Researcher: How does a binder cover a site where aromatic rings sit among charged side chains, without leaving polar groups short of partners? The target is a helix-turn-helix DNA binding domain protein from unclassified Caudoviricetes, or possibly one domain of it.

Its sequence is: MSDVLVTDDEFEYGIWRYPNPDMPSKAPQGYLWLAGMSRKQAERWIDEWINDGGRPGAFSVVRRPRGAWTRVS

The starting 83-residue minibinder is: SIIAELKAILADLVPRIEEVVRRHPPSEEARMASEIVVDEARNTDGASVAYLEDKVRQLAMHLAYLILAAARRARRRRRGGGR

Backbone model:
């Protein structure tokens, strides 16, 4: 039986970059651009990009679990 | 020309990013991202104005991120014991 403590803070957030397919890139499938941020920080970076005239599909917010505690035995 | 101006801005941003990474090593993820964005900024033959503007925006934001992260680490060192 596992006790898992889960909150809204159980994820790390970041920003995924989708490169322009017509130009060379070392990571043509996309890559993790910025990481280690809160959801609000990631959303703010993307909002700034859009407000400055950036292409809307260039970035998305991504997340990964921080990990769960599990009983040893 | 606009293209030449944008390429000049990229050429200026790339060494600034490389210097921050070298002097203030970031997380593994940020180091890998820096390598990718620098490579994209160096491979701009045939790029449109829109593409170059995209890269300038991305690299400027990337540099800002690295500088903020480095400043945060320097503040922790000063508060933690001063060297």
């Amino acid at each position: 039986m596992s006790d898992v403590l889960v909150t809204d803070d159980e994820f790390e957030y970041g920003i995924w970059r989708y490169p322009n397919p017509d130009m060379p890139s070392k990571a043509p499938q996309g890559y993790l651009w910025l990481a280690g941020m809160s959801r609000k920080q990631a959303e703010r970076w993307i909002d700034e990009w859009i407000n400055d005239g950036g292409r809307p599909g260039a970035f998305s917010v991504v997340r990964r679990p921080r990990g769960a505690w599990t009983r040893v035995s | 020309s606009i293209i030449a101006e944008l390429k000049a801005i990229l050429a200026d941003l790339v060494p600034r990013i490389e210097e921050v990474v070298r002097r203030h090593p970031p997380s593994e993820e940020a180091r890998m991202a820096s390598e990718i964005v620098v490579d994209e900024a160096r491979n701009t033959d045939g790029a449109s104005v829109a593409y170059l503007e995209d890269k300038v925006r991305q690299l400027a934001m990337h540099l800002a991120y690295l500088i903020l992260a480095a400043a945060r680490r320097a503040r922790r060192r000063r508060r933690g014991g001063g060297r």

Modeller: All structures and binding outcomes here are computed rather than measured. Substitutions are always in the binder, and the residues they contact belong to the target.

Researcher: In the binder's second helix, E40 hydrogen-bonds to target S25 and Y31. In its third, D54 forms salt bridges with target R17 and R55. Would E40→A with D54→E leave binding unaffected?

Modeller: No, predicted binding drops sharply, and no reliable pose emerges. Lost hydrogen bonds or a displaced carboxylate could be responsible.

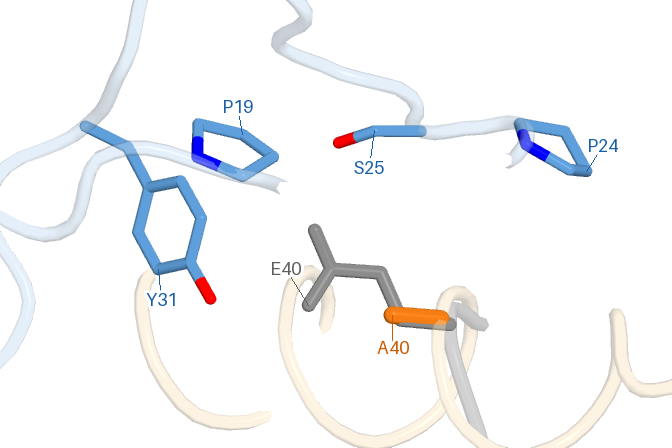
E40→A overlaid on the earlier pose near target S25 and Y31, with the old side chain gray, the new one orange and target residues blue. Each close-up shows one of several predicted models, with close polar atoms joined by dashes; the text goes by what most predictions agree on, which may be fewer bonds.

Researcher: Binder E35 and D39 lie by target K26, I36 touches Y31, and Q58 meets R17, Y31, W33 and F59. Do E35→R, I36→F, D39→N and Q58→L hold the target more firmly?

Modeller: No, far less firmly in the prediction, with no settled placement. Removing two acids and adding arginine beside a target lysine may be unfavorable.

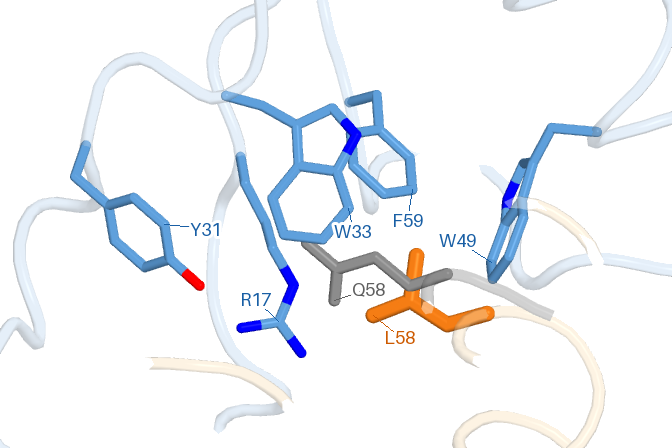
Q58→L among target R17, Y31, W33, W49 and F59.

Researcher: Binder I36 touches target Y31, D45 in the loop grazes M23, Y51 rests on N20 and M23, and R57 meets W49, D52 and G54. Is I36→A, D45→W, Y51→D and R57→G a gain, a loss or neutral?

Modeller: A large predicted loss, without a dependable pose. Three contacting side chains shrink, and glycine may also loosen the third helix.

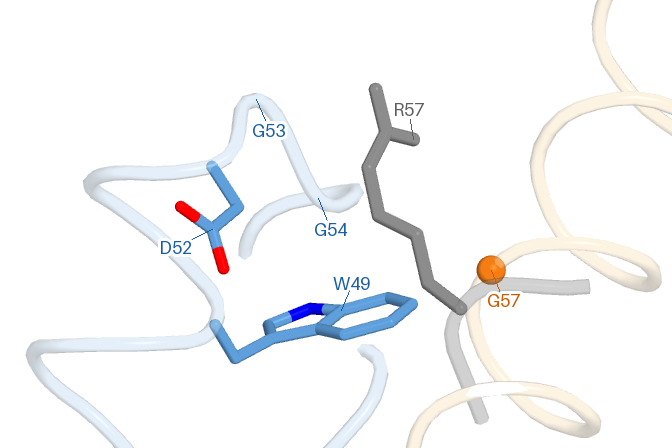
R57→G beside target W49, D52, G53 and G54.

Researcher: Binder M61 lies against target W33 and W45, while E40 bonds to S25 and Y31. Is it correct that E40→F with M61→W outperforms the start?

Modeller: Incorrect; it is predicted to underperform badly, and its placement is uncertain. Two bulky rings may crowd the interface.

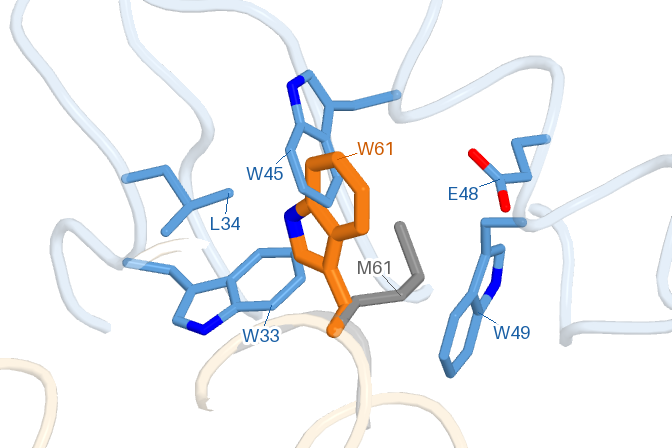
M61→W overlaid on the earlier pose near target W33, L34 and W45.

Researcher: Binder V37 rests against target Y31, and D54 touches W49 while pairing with R17 and R55. Would V37→T with D54→Q leave binding unchanged?

Modeller: No, predicted binding rises, and this becomes the working design. Threonine keeps valine's branched shape and adds a hydrogen bond to target Y31. Glutamine gives up the salt bridges but contacts target W49 and G54 and bonds to the R55 backbone. Binder E40 now pairs with target R17. Either new hydrogen bond could contribute.

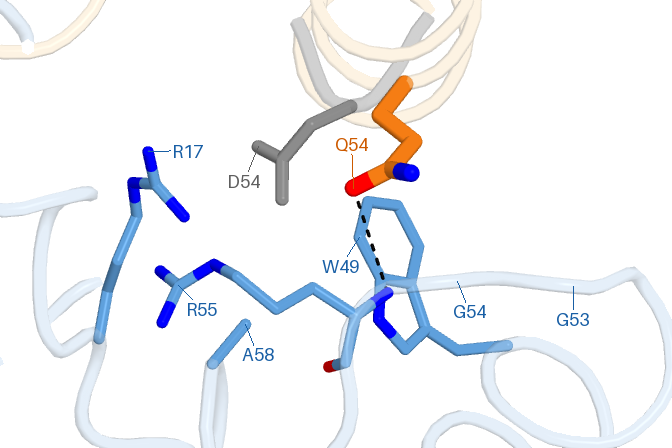
D54→Q among target R17, W49, G54 and R55.

Researcher: Binder A33 touches target W33, E35 pairs with K26, E40 engages R17, S25 and Y31, and R57 leans on W49. Do A33→W, E35→D, E40→H and R57→N give a firmer hold than the working design?

Modeller: No, a much weaker one is predicted, with no trustworthy pose. Tryptophan may not fit where alanine sits, though the other substitutions could matter too.

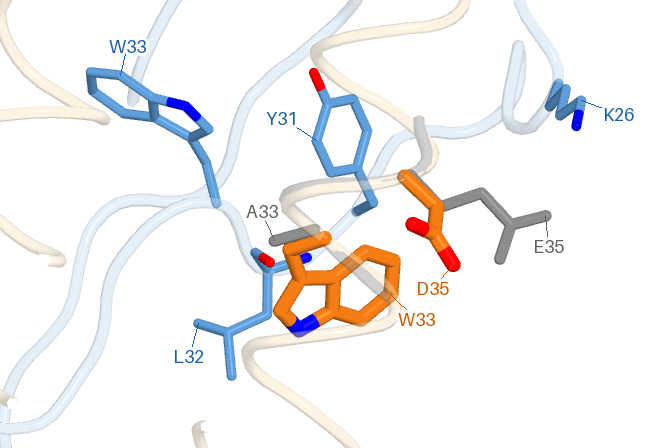
A33→W and E35→D overlaid on the earlier pose near target K26, Y31, L32 and W33.

Researcher: Binder A33 and E35 still meet target W33 and K26. Q58 hydrogen-bonds to target R17 and Y31, and Y65 to the A35 backbone. How would you label A33→N, E35→N, Q58→F and Y65→F?

Modeller: A large computed loss. Binder N33 bonds to the target L32 backbone and F58 reaches W49, but the E35 salt bridge and those three hydrogen bonds disappear. The added packing apparently fails to compensate, or introduces crowding.

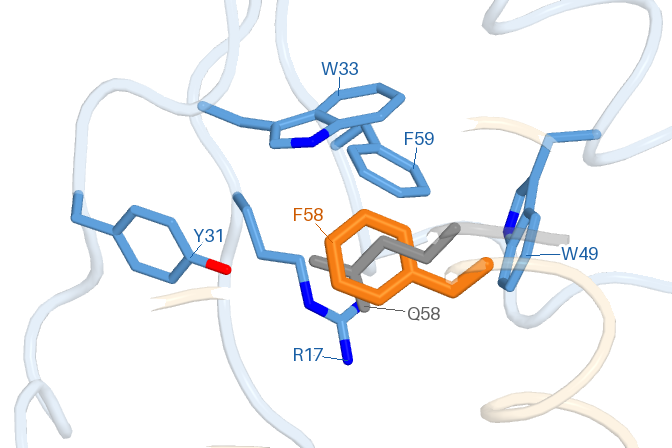
Q58→F among target R17, Y31, W33, W49 and F59.

Researcher: Binder I36 touches target A27 and Y31, K55 sits near the likewise positive R17, and Q58 and Y65 make the bonds just described. Do I36→L, K55→E, Q58→I and Y65→H outperform the working design?

Modeller: They do in the prediction, and all four carry forward. Binder E55 forms a salt bridge with target R17, as E40 gives up its own. I58 nestles against target R17, W33, W49 and F59, while binder L36 and H65 preserve their predecessors' contacts. Relieving repulsion and placing a nonpolar side chain among aromatic rings are plausible reasons, though neither is isolated.

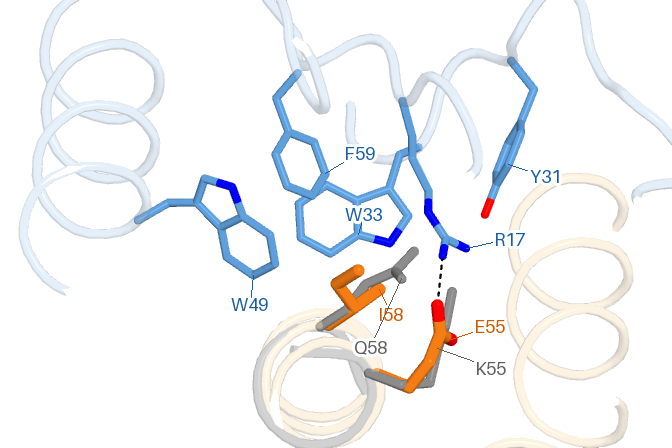
Q58→I and K55→E near target R17, W33, W49 and F59.

Researcher: Binder D39 now pairs with target K26, and H62 both rests on and hydrogen-bonds to W33. Would D39→E with H62→K leave binding unaffected?

Modeller: Yes, predicted binding is essentially unaffected, so the working design stays. E39 only grazes target K26, and K62 bonds to the W33 backbone. The K26 salt bridge seems dispensable here.

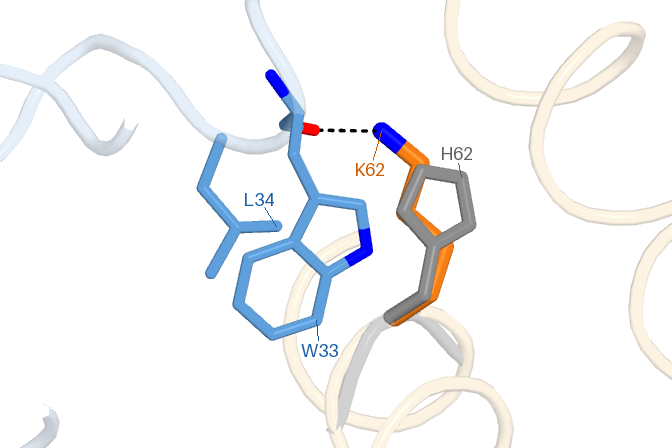
H62→K beside target W33 and L34.

Researcher: Binder D39 pairs with target K26, E40 touches R17, P19 and S25, E55 pairs with R17, and R57 bonds to the W49 and D52 backbones. Is the target held more firmly after D39→E, E40→D, E55→D and R57→E?

Modeller: No, less firmly, as modelled. Both new aspartates pair with target R17, but E57 loses the backbone bonds, and binder H62 loses its bond to target W33. An acid near target D52 may also be unwelcome.

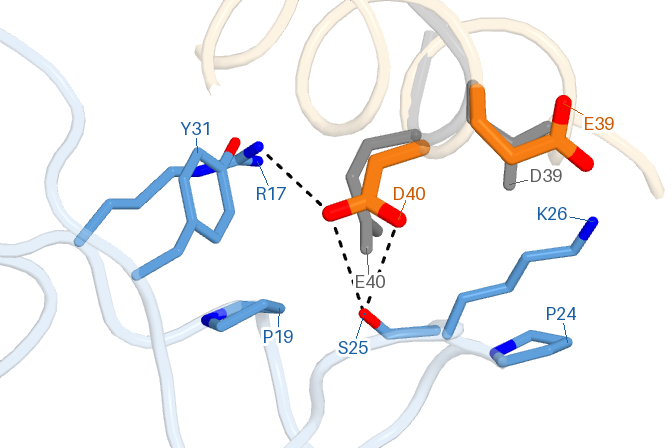
E40→D and D39→E near target R17, S25 and K26.

Researcher: Binder E29 pairs with target R64, E40 bonds to S25, A47 in the loop brushes M23, and I58 sits among the aromatic rings. Gain, loss or neutral for E29→K, E40→V, A47→V and I58→M?

Modeller: Loss, predicted to be large. Binder M58 and V47 keep the same neighbors, but the links to target R64 and S25 vanish, as does H62's hydrogen bond. Reversing the charge near R64 may contribute.

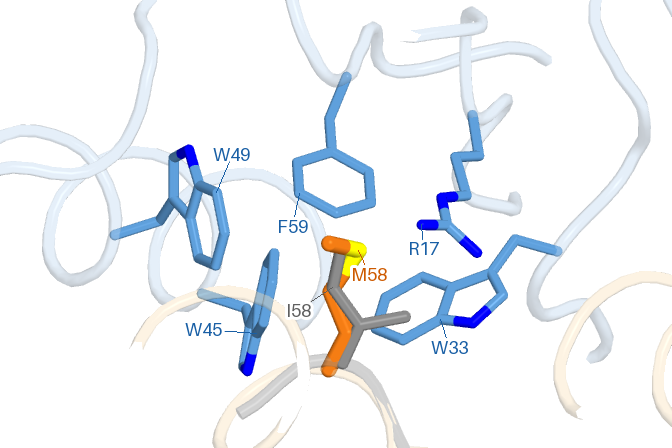
I58→M among target R17, W33, W45, W49 and F59.

Researcher: Binder A33 touches target Y31 and W33, and M61 lies across W33, L34 and W45. Is it correct that A33→G with M61→K beats the working design?

Modeller: Incorrect; predicted binding is on par, and neither is kept. Glycine makes little contact, but lysine retains all three of methionine's partners, probably through its long hydrocarbon stem.

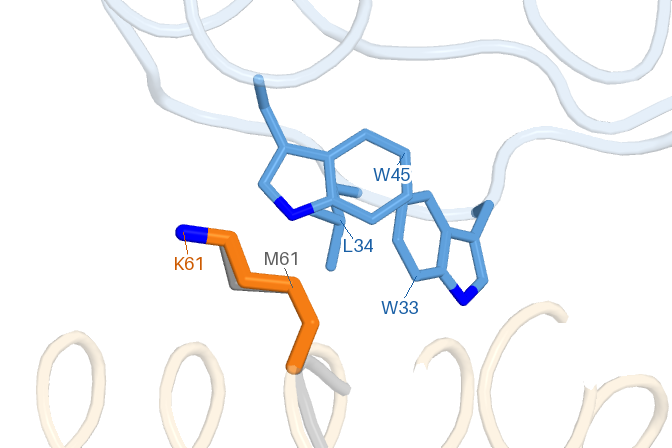
M61→K against target W33, L34 and W45.

Researcher: Given binder E29's salt bridge to target R64 and E40's hydrogen bond to S25, would E29→Q with E40→I leave binding as it is?

Modeller: Yes, essentially, in the prediction, and the working design stands. Q29 bonds to the target backbone at L32 and W33, while I40 rests against R17 and Y31. These contacts may offset the losses, so neither acid appears indispensable.

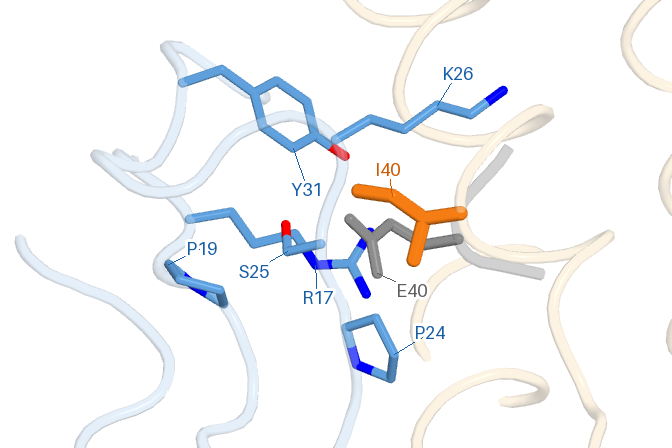
E40→I near target R17, P19, S25 and Y31.

Researcher: What about shortening those same acids, which face target R64 and S25? Do E29→D and E40→D bind more firmly?

Modeller: No, about as firmly, as computed, so they are not adopted. D29 keeps the R64 salt bridge, and D40 engages target R17, S25 and Y31, while binder T37 loses its bond to Y31. It looks like an even exchange.

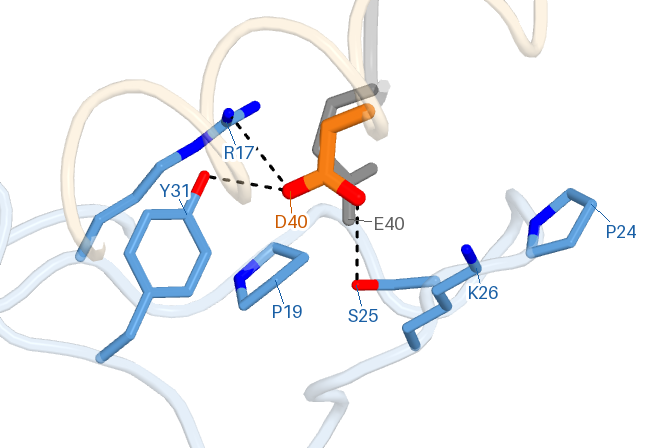
E40→D near target R17, S25 and Y31.

Researcher: Binder E29 and D39 pair with target R64 and K26, L36 touches A27 and Y31, and Q54 bonds to the R55 backbone. How would you classify E29→Y, L36→F, D39→K and Q54→L?

Modeller: A large predicted loss. All four still contact the target, but both salt bridges and that backbone bond go, and binder K39 sits against target K26. Lost polar partners and repulsion probably outweigh new bonds made by binder E40 and R57.

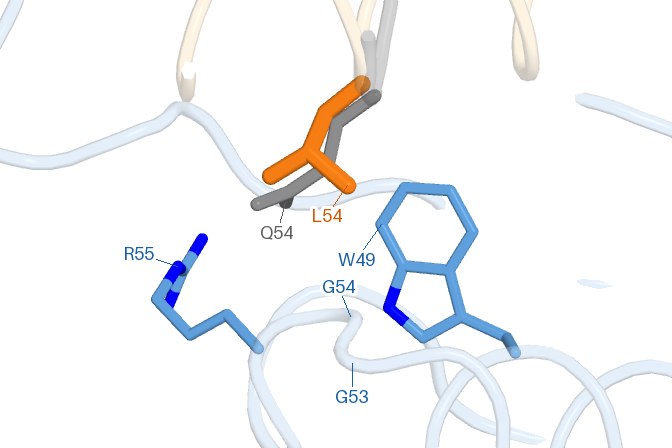
Q54→L beside target W49, G53, G54 and R55.

Researcher: Binder L36 covers target A27 and Y31, D39 pairs with K26, and M61 and H62 both lie against W33. Do L36→N, D39→S, M61→G and H62→S outperform the working design?

Modeller: No, they are predicted to underperform. N36 still touches target Y31, but the other three hardly reach the surface. The shorter side chains likely leave target W33 and W45 less covered.

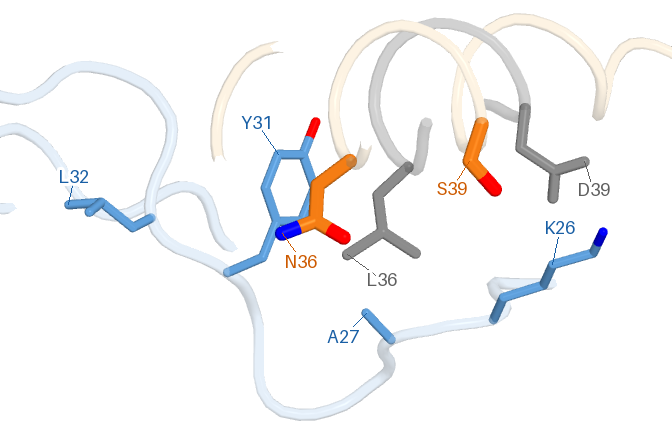
L36→N and D39→S near target K26, A27, Y31 and L32.

Researcher: Binder A33 sits against target Y31 and W33, and E55 pairs with R17. Would A33→T with E55→D leave binding unaffected?

Modeller: No, predicted binding falls steeply. Both keep their partners, and T33 adds a bond to the target L32 backbone. Binder H62 loses its bond to target W33, and N43 its contact with P24, but each loss also occurs in neutral trials. The contacts don't explain a drop this large.

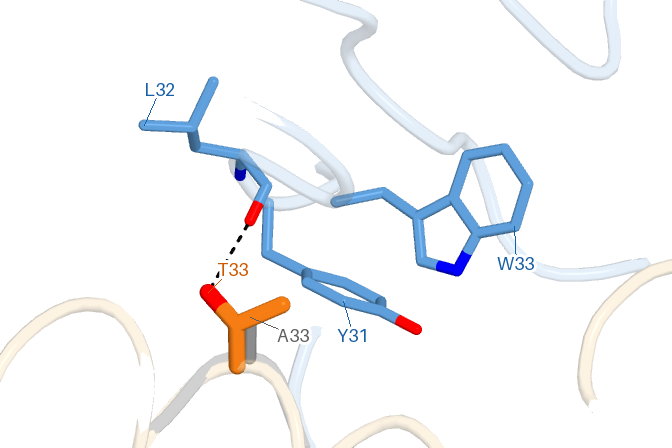
A33→T beside target Y31, L32 and W33.

Researcher: Which design is best overall?

Modeller: The one combining V37→T and D54→Q with I36→L, K55→E, Q58→I and Y65→H. It is predicted to bind far better than the start, with a confidently modelled interface.

Its sequence is: SIIAELKAILADLVPRIEEVVRRHPPSEEARMASELTVDEARNTDGASVAYLEQEVRILAMHLAHLILAAARRARRRRRGGGR

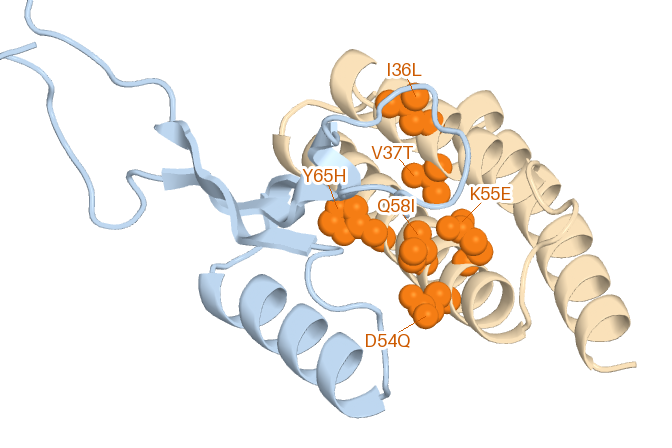
The final complex, with the target pale blue, the binder pale orange and side chains that differ from the start as orange spheres.

Researcher: What does this target want from a binder?

Modeller: The predictions favor covering its aromatic rings and pairing the polar groups around them. On the binder's third helix, that means nonpolar I58 among target W33, W49 and F59, glutamate at 55 opposite R17, and a long side chain at 61. Binder Q54, R57, H62 and H65 add hydrogen bonds, mostly to the target backbone. On the second helix, they favor a small residue at 33, with L36 and the hydroxyl of T37 against target Y31. Binder positions 29, 39, 40 and 62 tolerate some variation.

They disfavor variants that enlarge binder position 33, shorten E55, replace R57, trim 61 and 62 together, or put positive charge near target K26 or R64. Because every trial combines substitutions, each of these single-position preferences remains an inference.